Nanobody design against Bradyrhizobium uroporphyrinogen-III synthase

The target is uroporphyrinogen-III synthase from Bradyrhizobium, or possibly one domain of it: MVALVLARPEINSLSDLNNKNIAITEKQSASSGRVSAALMAAGAAEVQFSEVKTSAIDRLMSGEVAAAVLLASREAADLFPELAGFRTFRVPLTQKARL

The starting nanobody, numbered sequentially along its chain, is: EVQLLESGGGLVQAGDSLRLSCAASGRTSSLNAMGWFRQAPGKEREFVAAINLGSGNTYYADSVKGRFTISRDNAKNTVYLQMNSLKPEDTAIYYCAATDDIDVLILIMGQGGIYWGQGTQVTVSS

Folding the sequences together gives this model.
């Protein structure tokens, strides 16, 4: 599982997401703890998730959030297109779930 | 169910323009995103452009930004792809796709829940 973090162009690294709002869909929100842990490890210790029903990428486009998270298999993440006007960070979610 | 009908493909020369159309029919009320993908011989199907039918926001692959424009006519349940400054590398079968969420459409790698057209051939000769 990989978190595709699509961000505004001014976000130069994952640590720049510290104290920023990040959109995630309700369908994927069960993984928000794993995403938060991975972002914390990358230097973004405090992020706030905004849960939306659909179209998390639209919230990024409108400027409501600094980034949107899309969860994908590793195979889909490897084939994910470079979208014009966005920065894309690929964050592996390789940590084990806690028992 | 939803049926998608593409049109507008053909044979053109490098530098030419083409406009593709995709008309949706059937149970279209659940659709919230439509877009275009393409597949060249021997390559994987790749994303070209998408539009959120509600918000009107558009998304493009880097390779086509500035040359291709996606647009919609909601009254006709139709989306268009205006392709300008065509290159031989644009040669492919172009597929229309539709689904209920643009996030899913952009993540597409053969996922279920996406409606596909039969494709229209675009050939760009040098």

Every structure and binding change we discuss is a computational prediction, not a measurement.

Trial 1. The combination A33G, G54S and I102S is likely an improvement. In the binder's CDR3, Ile102 rests against target Ser55; Ser102 instead hydrogen-bonds to the backbones of that residue and target Lys53. The pose shifts: binder Asp101 gains a salt bridge to target Lys27, while binder Ile106 leaves target Phe80. Positions 33 and 54 make no steady contact, but we cannot apportion the credit. All three mutations enter the working design.

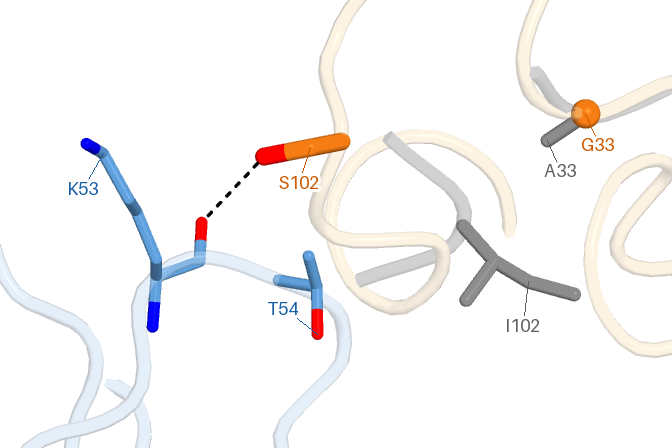
I102S and A33G near target Lys53 and Thr54, with the old binder laid onto the new pose, old side chains gray, new ones orange and target residues blue. These views use one predicted model apiece and draw its polar contacts as dashes; the text counts only contacts that most of the models share.

Trial 2. We would expect D103G with L105V to bind far more weakly than the working design. In CDR3, Asp103 touches target Thr25, and Leu105 sits against the target's hydrophobic Ile57, Leu70 and Phe80. Shortening both may remove important support, though the variant has no reliable pose to inspect.

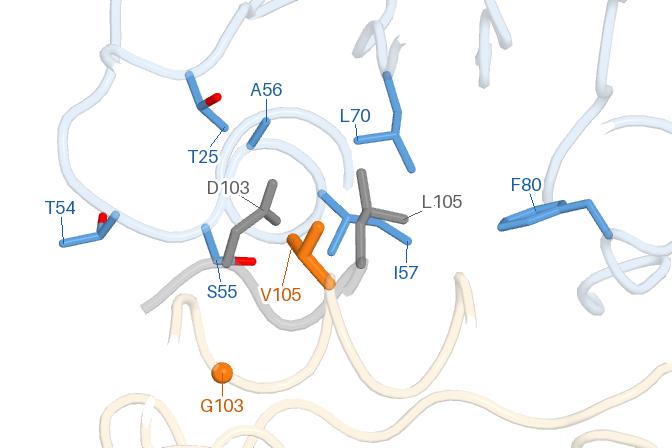
L105V and D103G laid onto the earlier pose, with target Thr25, Ile57, Leu70 and Phe80.

Trial 3. For N52V, N57R, I108W and M109L, predicted affinity is severely compromised. The two CDR2 asparagines hydrogen-bond to Asp58 on a target helix, while binder Ile108 and Met109 lie around target Phe80. Lost hydrogen bonds or crowding by tryptophan could be responsible, but no convincing complex emerges.

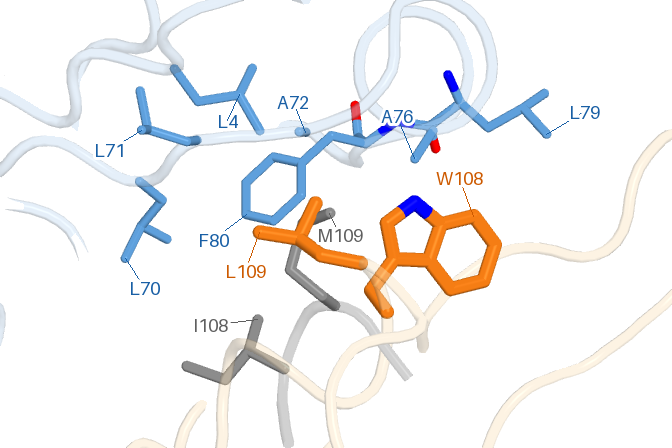
M109L and I108W beside target Leu4, Leu70, Ala76 and Phe80.

Trial 4. Together, L31I, V104I and Q111I are likely a wash. Position 31, in CDR1, makes no steady contact. In CDR3, the larger Ile104 brushes target Ile57 and Asp58 as well as Ser55, and position 111 still only grazes target Ala76. Little changes, and we keep the working design.

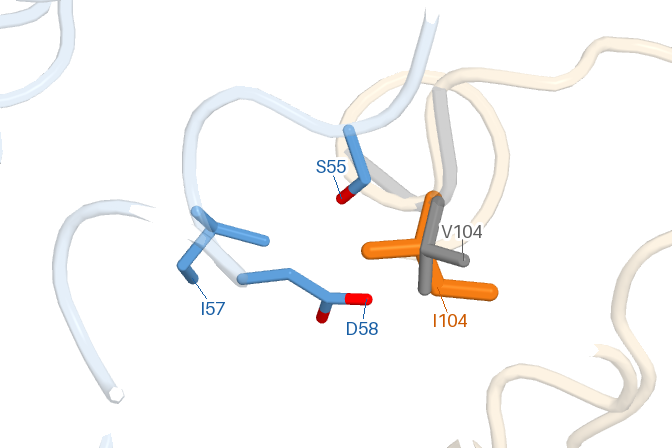
V104I beside target Ser55, Ile57 and Asp58.

Trial 5. We would expect V104I with M109A to bind more tightly. Binder Ile104 now settles against target Ser55 and forms a backbone hydrogen bond with it. Ala109 keeps target Phe80 but gives up methionine's contacts with Leu4, Leu70 and Ala76, while binder Gln111 reaches target Ala72. Since V104I brought no gain in different company, the smaller residue at 109 may help the loop seat itself. Both mutations are carried forward.

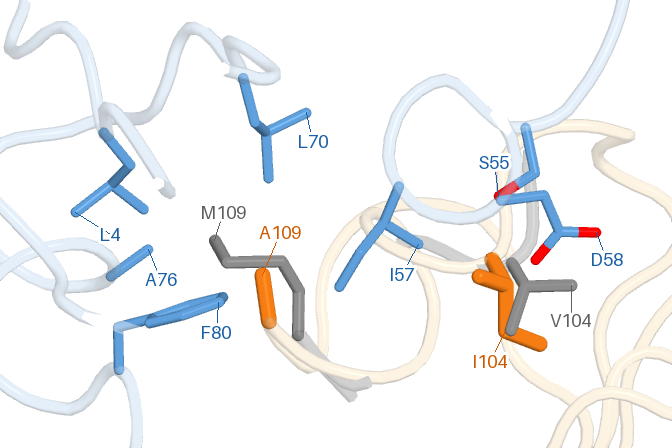
M109A and V104I with target Leu4, Ser55, Leu70, Ala76 and Phe80.

Trial 6. With Y59M and Q111E, predicted affinity falls. Tyr59, in CDR2, does two jobs: it covers target Ile57, Met61 and Phe86, and it hydrogen-bonds to target Asp58. Methionine keeps the hydrophobic contacts and adds target Leu83, but loses that bond. Binder Glu111 gains hydrogen bonds to target Ser73, apparently too little compensation, and binder Ser102 loses its backbone bond to target Ser55.

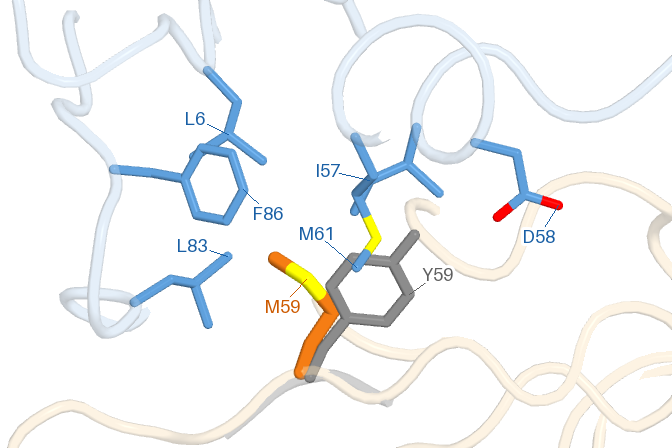
Y59M among target Ile57, Asp58, Met61, Leu83 and Phe86.

Trial 7. The set Y59S, L105G and Q111R is likely a major setback. Serine and glycine strip away two large side chains that meet target Ile57, while arginine places a charge near target Ala72. Lost hydrophobic packing is a plausible cause, although no dependable pose remains.

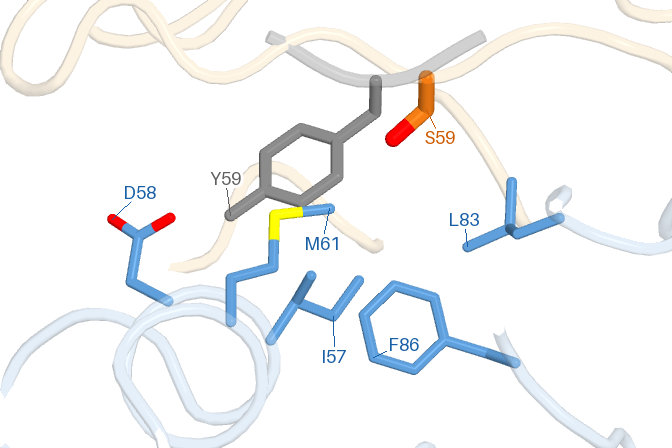
Y59S near target Ile57, Asp58, Met61 and Phe86.

Trial 8. We would expect T58K, Y59I, S102R and L105T to weaken binding. Binder Ile59 loses target Phe86 and the bond to Asp58. Arg102 trades its predecessor's backbone hydrogen bonds for contact with target Thr54, and the shorter, more polar Thr105 no longer reaches target Ile57. Binder position 58 skims target Met61 either way. Any of these losses could contribute.

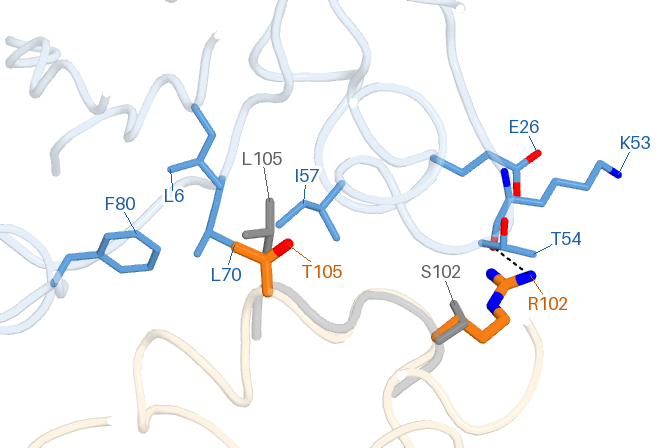
L105T and S102R with target Lys53, Thr54, Ile57, Leu70 and Phe80.

Trial 9. For N57L, Y59M, S102T and I108M, predicted affinity is compromised. Binder Leu57 and Met59 still touch the target, but neither hydrogen-bonds to its Asp58, which suggests that this carboxylate needs polar partners. Thr102 swaps its bonds with target Lys53 and Ser55 for one with Glu26, and Met108 misses target Pro81. The binder's framework also loses its backbone-to-backbone bonds with target Glu82 and Ala84.

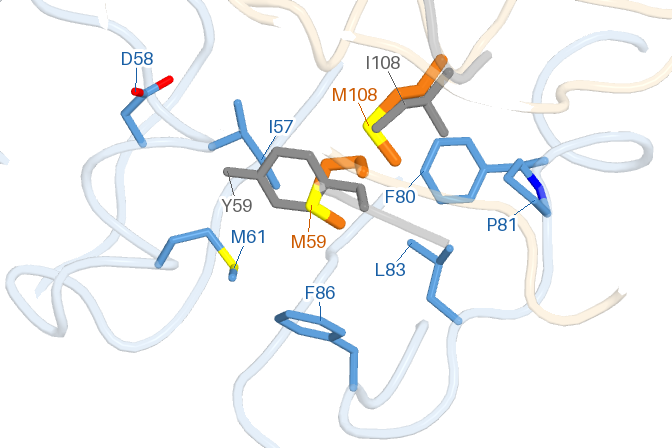
Y59M and I108M with target Asp58, Met61, Phe80, Pro81 and Phe86.

Trial 10. The pair N52F and N57S is likely a setback. Binder Phe52 leans on target Ser55 but has no side-chain hydrogen-bond donor, and binder Ser57 scarcely reaches target Asp58. The binder's own Ser55 lets go of that aspartate too. With both mutations in CDR2, this points fairly directly to the polar network around target Asp58.

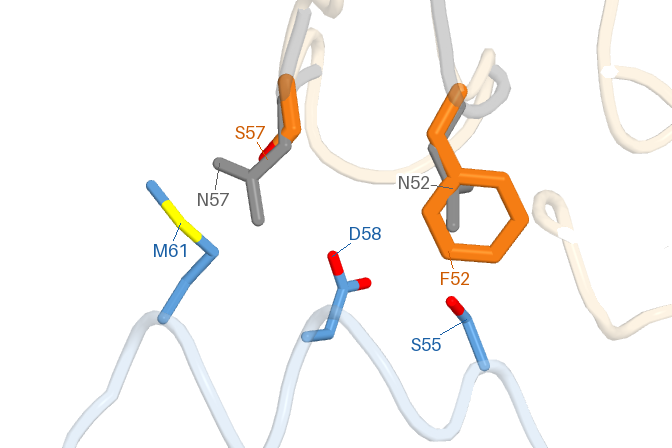
N57S and N52F beside target Ser55, Asp58 and Met61.

Trial 11. We would expect S29F, L31I, S102Y and Q111I to tighten binding. Binder Tyr102 gives up serine's hydrogen bonds, but spreads over target Thr25, Lys27, Lys53 and Thr54 and bonds to the backbone of Glu26. An aromatic ring suits the nonpolar stems of lysines. Binder Asp103 gains a hydrogen bond to target Ser55, and binder Leu105 reaches target Leu6. The CDR1 positions make no steady contact and Ile111 touches only lightly, so tyrosine is the likeliest contributor, though it is not tested alone. All four join the working design.

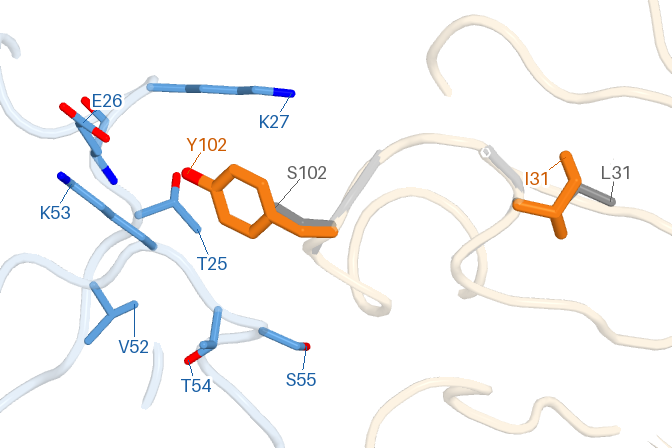
S102Y and L31I, with target Thr25, Glu26, Lys27, Lys53 and Thr54.

Trial 12. With D101W and L105F, predicted affinity drops sharply. Tryptophan removes the salt bridge from binder position 101 to target Lys27. Phenylalanine preserves the hydrophobic character of 105, but may be too bulky among target Leu6, Ile57, Leu70 and Phe80. Without a credible pose, we cannot separate the effects.

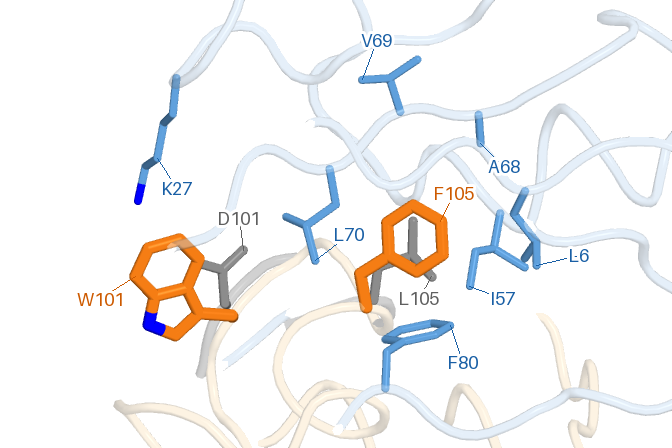
L105F and D101W with target Leu6, Lys27, Ile57, Leu70 and Phe80.

Trial 13. The pair Y102D and L105M is likely a step backward. Despite the target's nearby lysines, binder Asp102 touches only target Thr54, so negative charge seems no substitute for the ring. Met105 loses target Phe80, and binder Asp103 loses its bond to target Ser55.

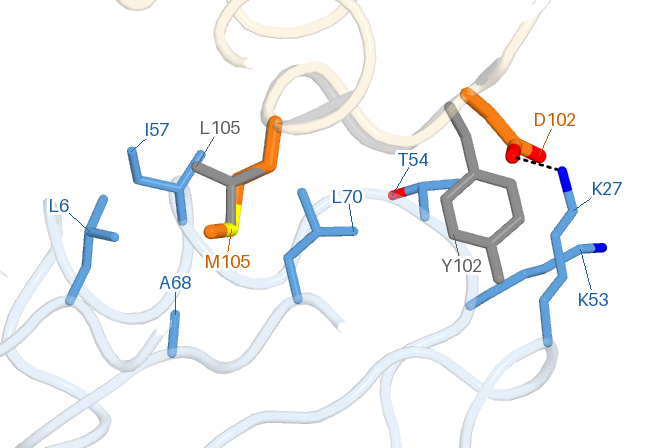
L105M and Y102D with target Leu6, Lys27, Thr54, Ile57 and Leu70.

Trial 14. We would expect L105Y, I106Y and I108Y to bind far more weakly. Binder Leu105 and Ile108 both meet target Phe80, while Ile106 just grazes target Leu70. Three large rings with polar tips may overcrowd this hydrophobic surface, but the variant finds no trustworthy placement.

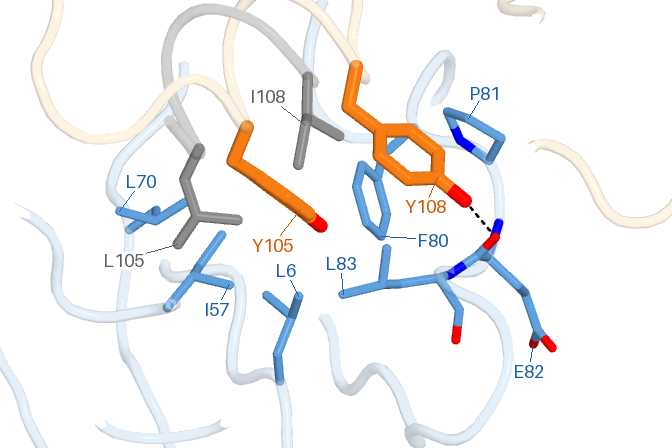
L105Y and I108Y with target Ile57, Leu70, Phe80, Pro81 and Leu83.

Trial 15. For N57S and Y102G, predicted affinity is reduced. Serine at binder position 57 again fails to hydrogen-bond to target Asp58. Gly102 only brushes the target loop from Lys53 to Ser55, and binder Asp103 and Ile104 both lose their bonds to target Ser55. The tyrosine may therefore help position its neighbors.

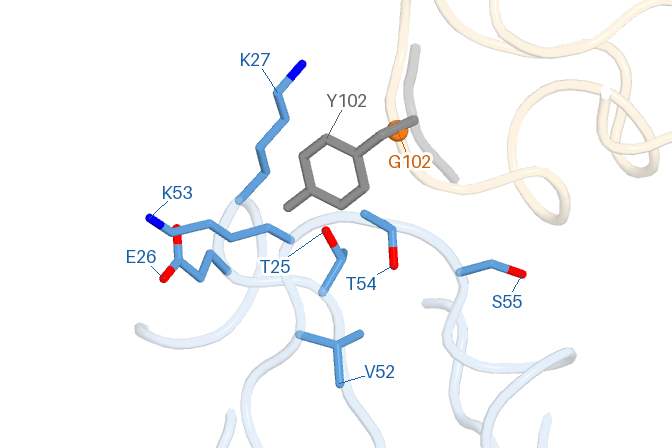
Y102G beside target Thr25, Lys27, Lys53, Thr54 and Ser55.

Trial 16. The set F29S, Y102G, A109M and I111G is likely a setback. Binder Asn57 is retained this time, yet removing Tyr102 again accompanies weaker predicted binding and loss of the bond from binder Asp103 to target Ser55. Met109 regains target Leu70 and Ala76 without rescuing the variant. Binder positions 29 and 111 make no steady contact.

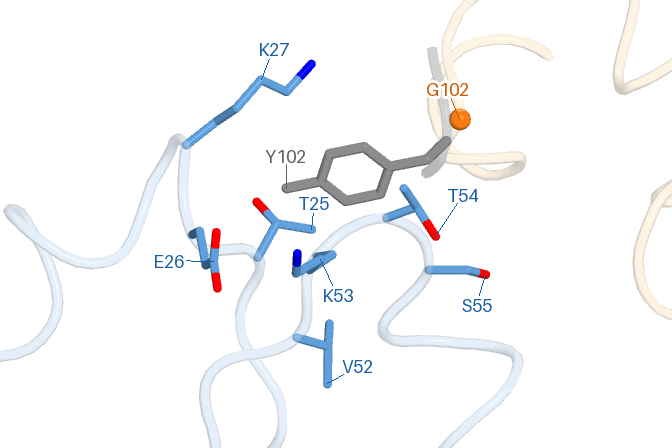
Y102G with target Thr25, Glu26, Lys27, Thr54 and Ser55.

Trial 17. We would expect Y59I with D103N to bind more weakly. Binder Ile59 keeps the hydrophobic contacts and adds target Leu83, but cannot hydrogen-bond to target Asp58. Asn103 still touches target Thr25 but loses the bond to Ser55, and binder Tyr102 withdraws from target Thr25 and Lys27. Extra nonpolar contact apparently does not repay these losses.

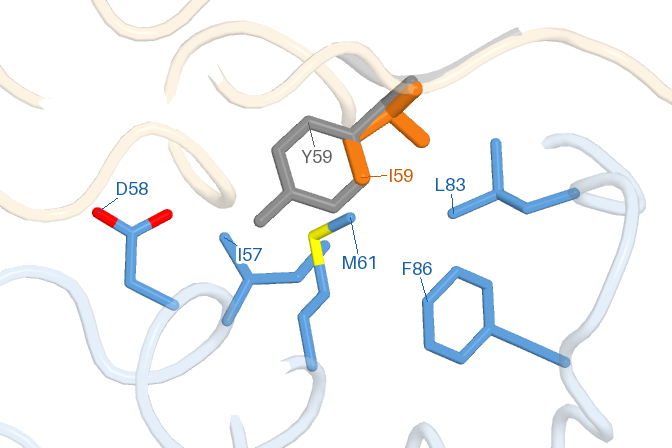
Y59I among target Ile57, Asp58, Met61, Leu83 and Phe86.

Trial 18. For S55P, D103N and I111T, predicted affinity is severely compromised. Proline at binder position 55 touches target Asp58 but cannot donate serine's hydrogen bond. With Asn103, the bond to target Ser55 disappears again and binder Tyr102 again leaves target Thr25 and Lys27, suggesting that aspartate helps organize this stretch. Binder Thr111 only skims target Ala76.

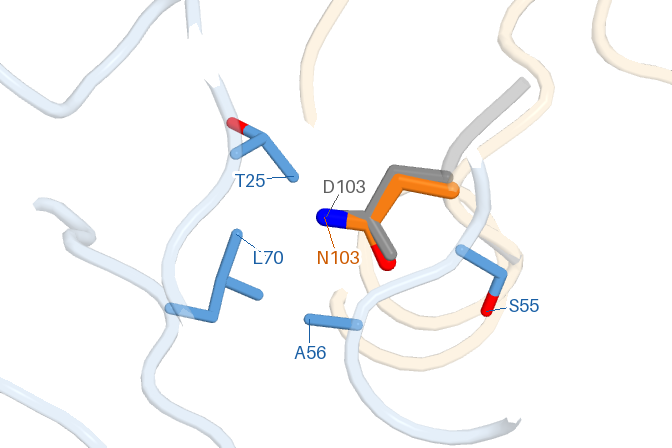
D103N beside target Thr25, Ser55, Ala56 and Leu70.

The best design overall is the one from trial 11, carrying S29F, L31I, A33G, G54S, I102Y, V104I, M109A and Q111I. It has a confidently modelled interface and is predicted to bind far better than the start.

Its sequence is: EVQLLESGGGLVQAGDSLRLSCAASGRTFSINGMGWFRQAPGKEREFVAAINLSSGNTYYADSVKGRFTISRDNAKNTVYLQMNSLKPEDTAIYYCAATDDYDILILIAGIGGIYWGQGTQVTVSS

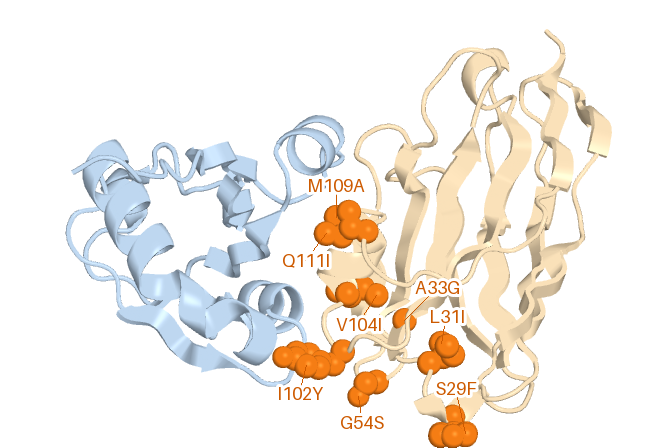
The final complex, with the target pale blue, the binder pale orange and side chains that differ from the start as orange spheres.

So what does this target want? The predictions favor surrounding its Asp58 with hydrogen-bond donors: binder Asn52, Ser55, Asn57 and Tyr59. Tyrosine suits position 59 because it also covers target Ile57, Met61 and Phe86.

On the target's hydrophobic patch, they favor medium-sized aliphatic side chains: binder Leu105 against Leu6, Ile57, Leu70 and Phe80, and binder Ile108 against Phe80, Pro81 and Leu83, with a small Ala109 alongside. The binder's framework completes this side, with Phe47 on target Pro81 and Leu83, and Tyr60 and Asp62 pairing backbones with target Ala84 and Glu82.

At the polar edge, they favor binder Asp101 opposite target Lys27, a broad Tyr102 across target Thr25, Lys27, Lys53 and Thr54, and binder Asp103 and Ile104 holding target Ser55.

They argue against trading hydrogen bonds to target Asp58 for hydrophobic contact, shrinking or enlarging binder Leu105, removing the ring at 102 and neutralizing Asp103. Because every trial combines mutations, the best-supported lessons are those that recur across variants.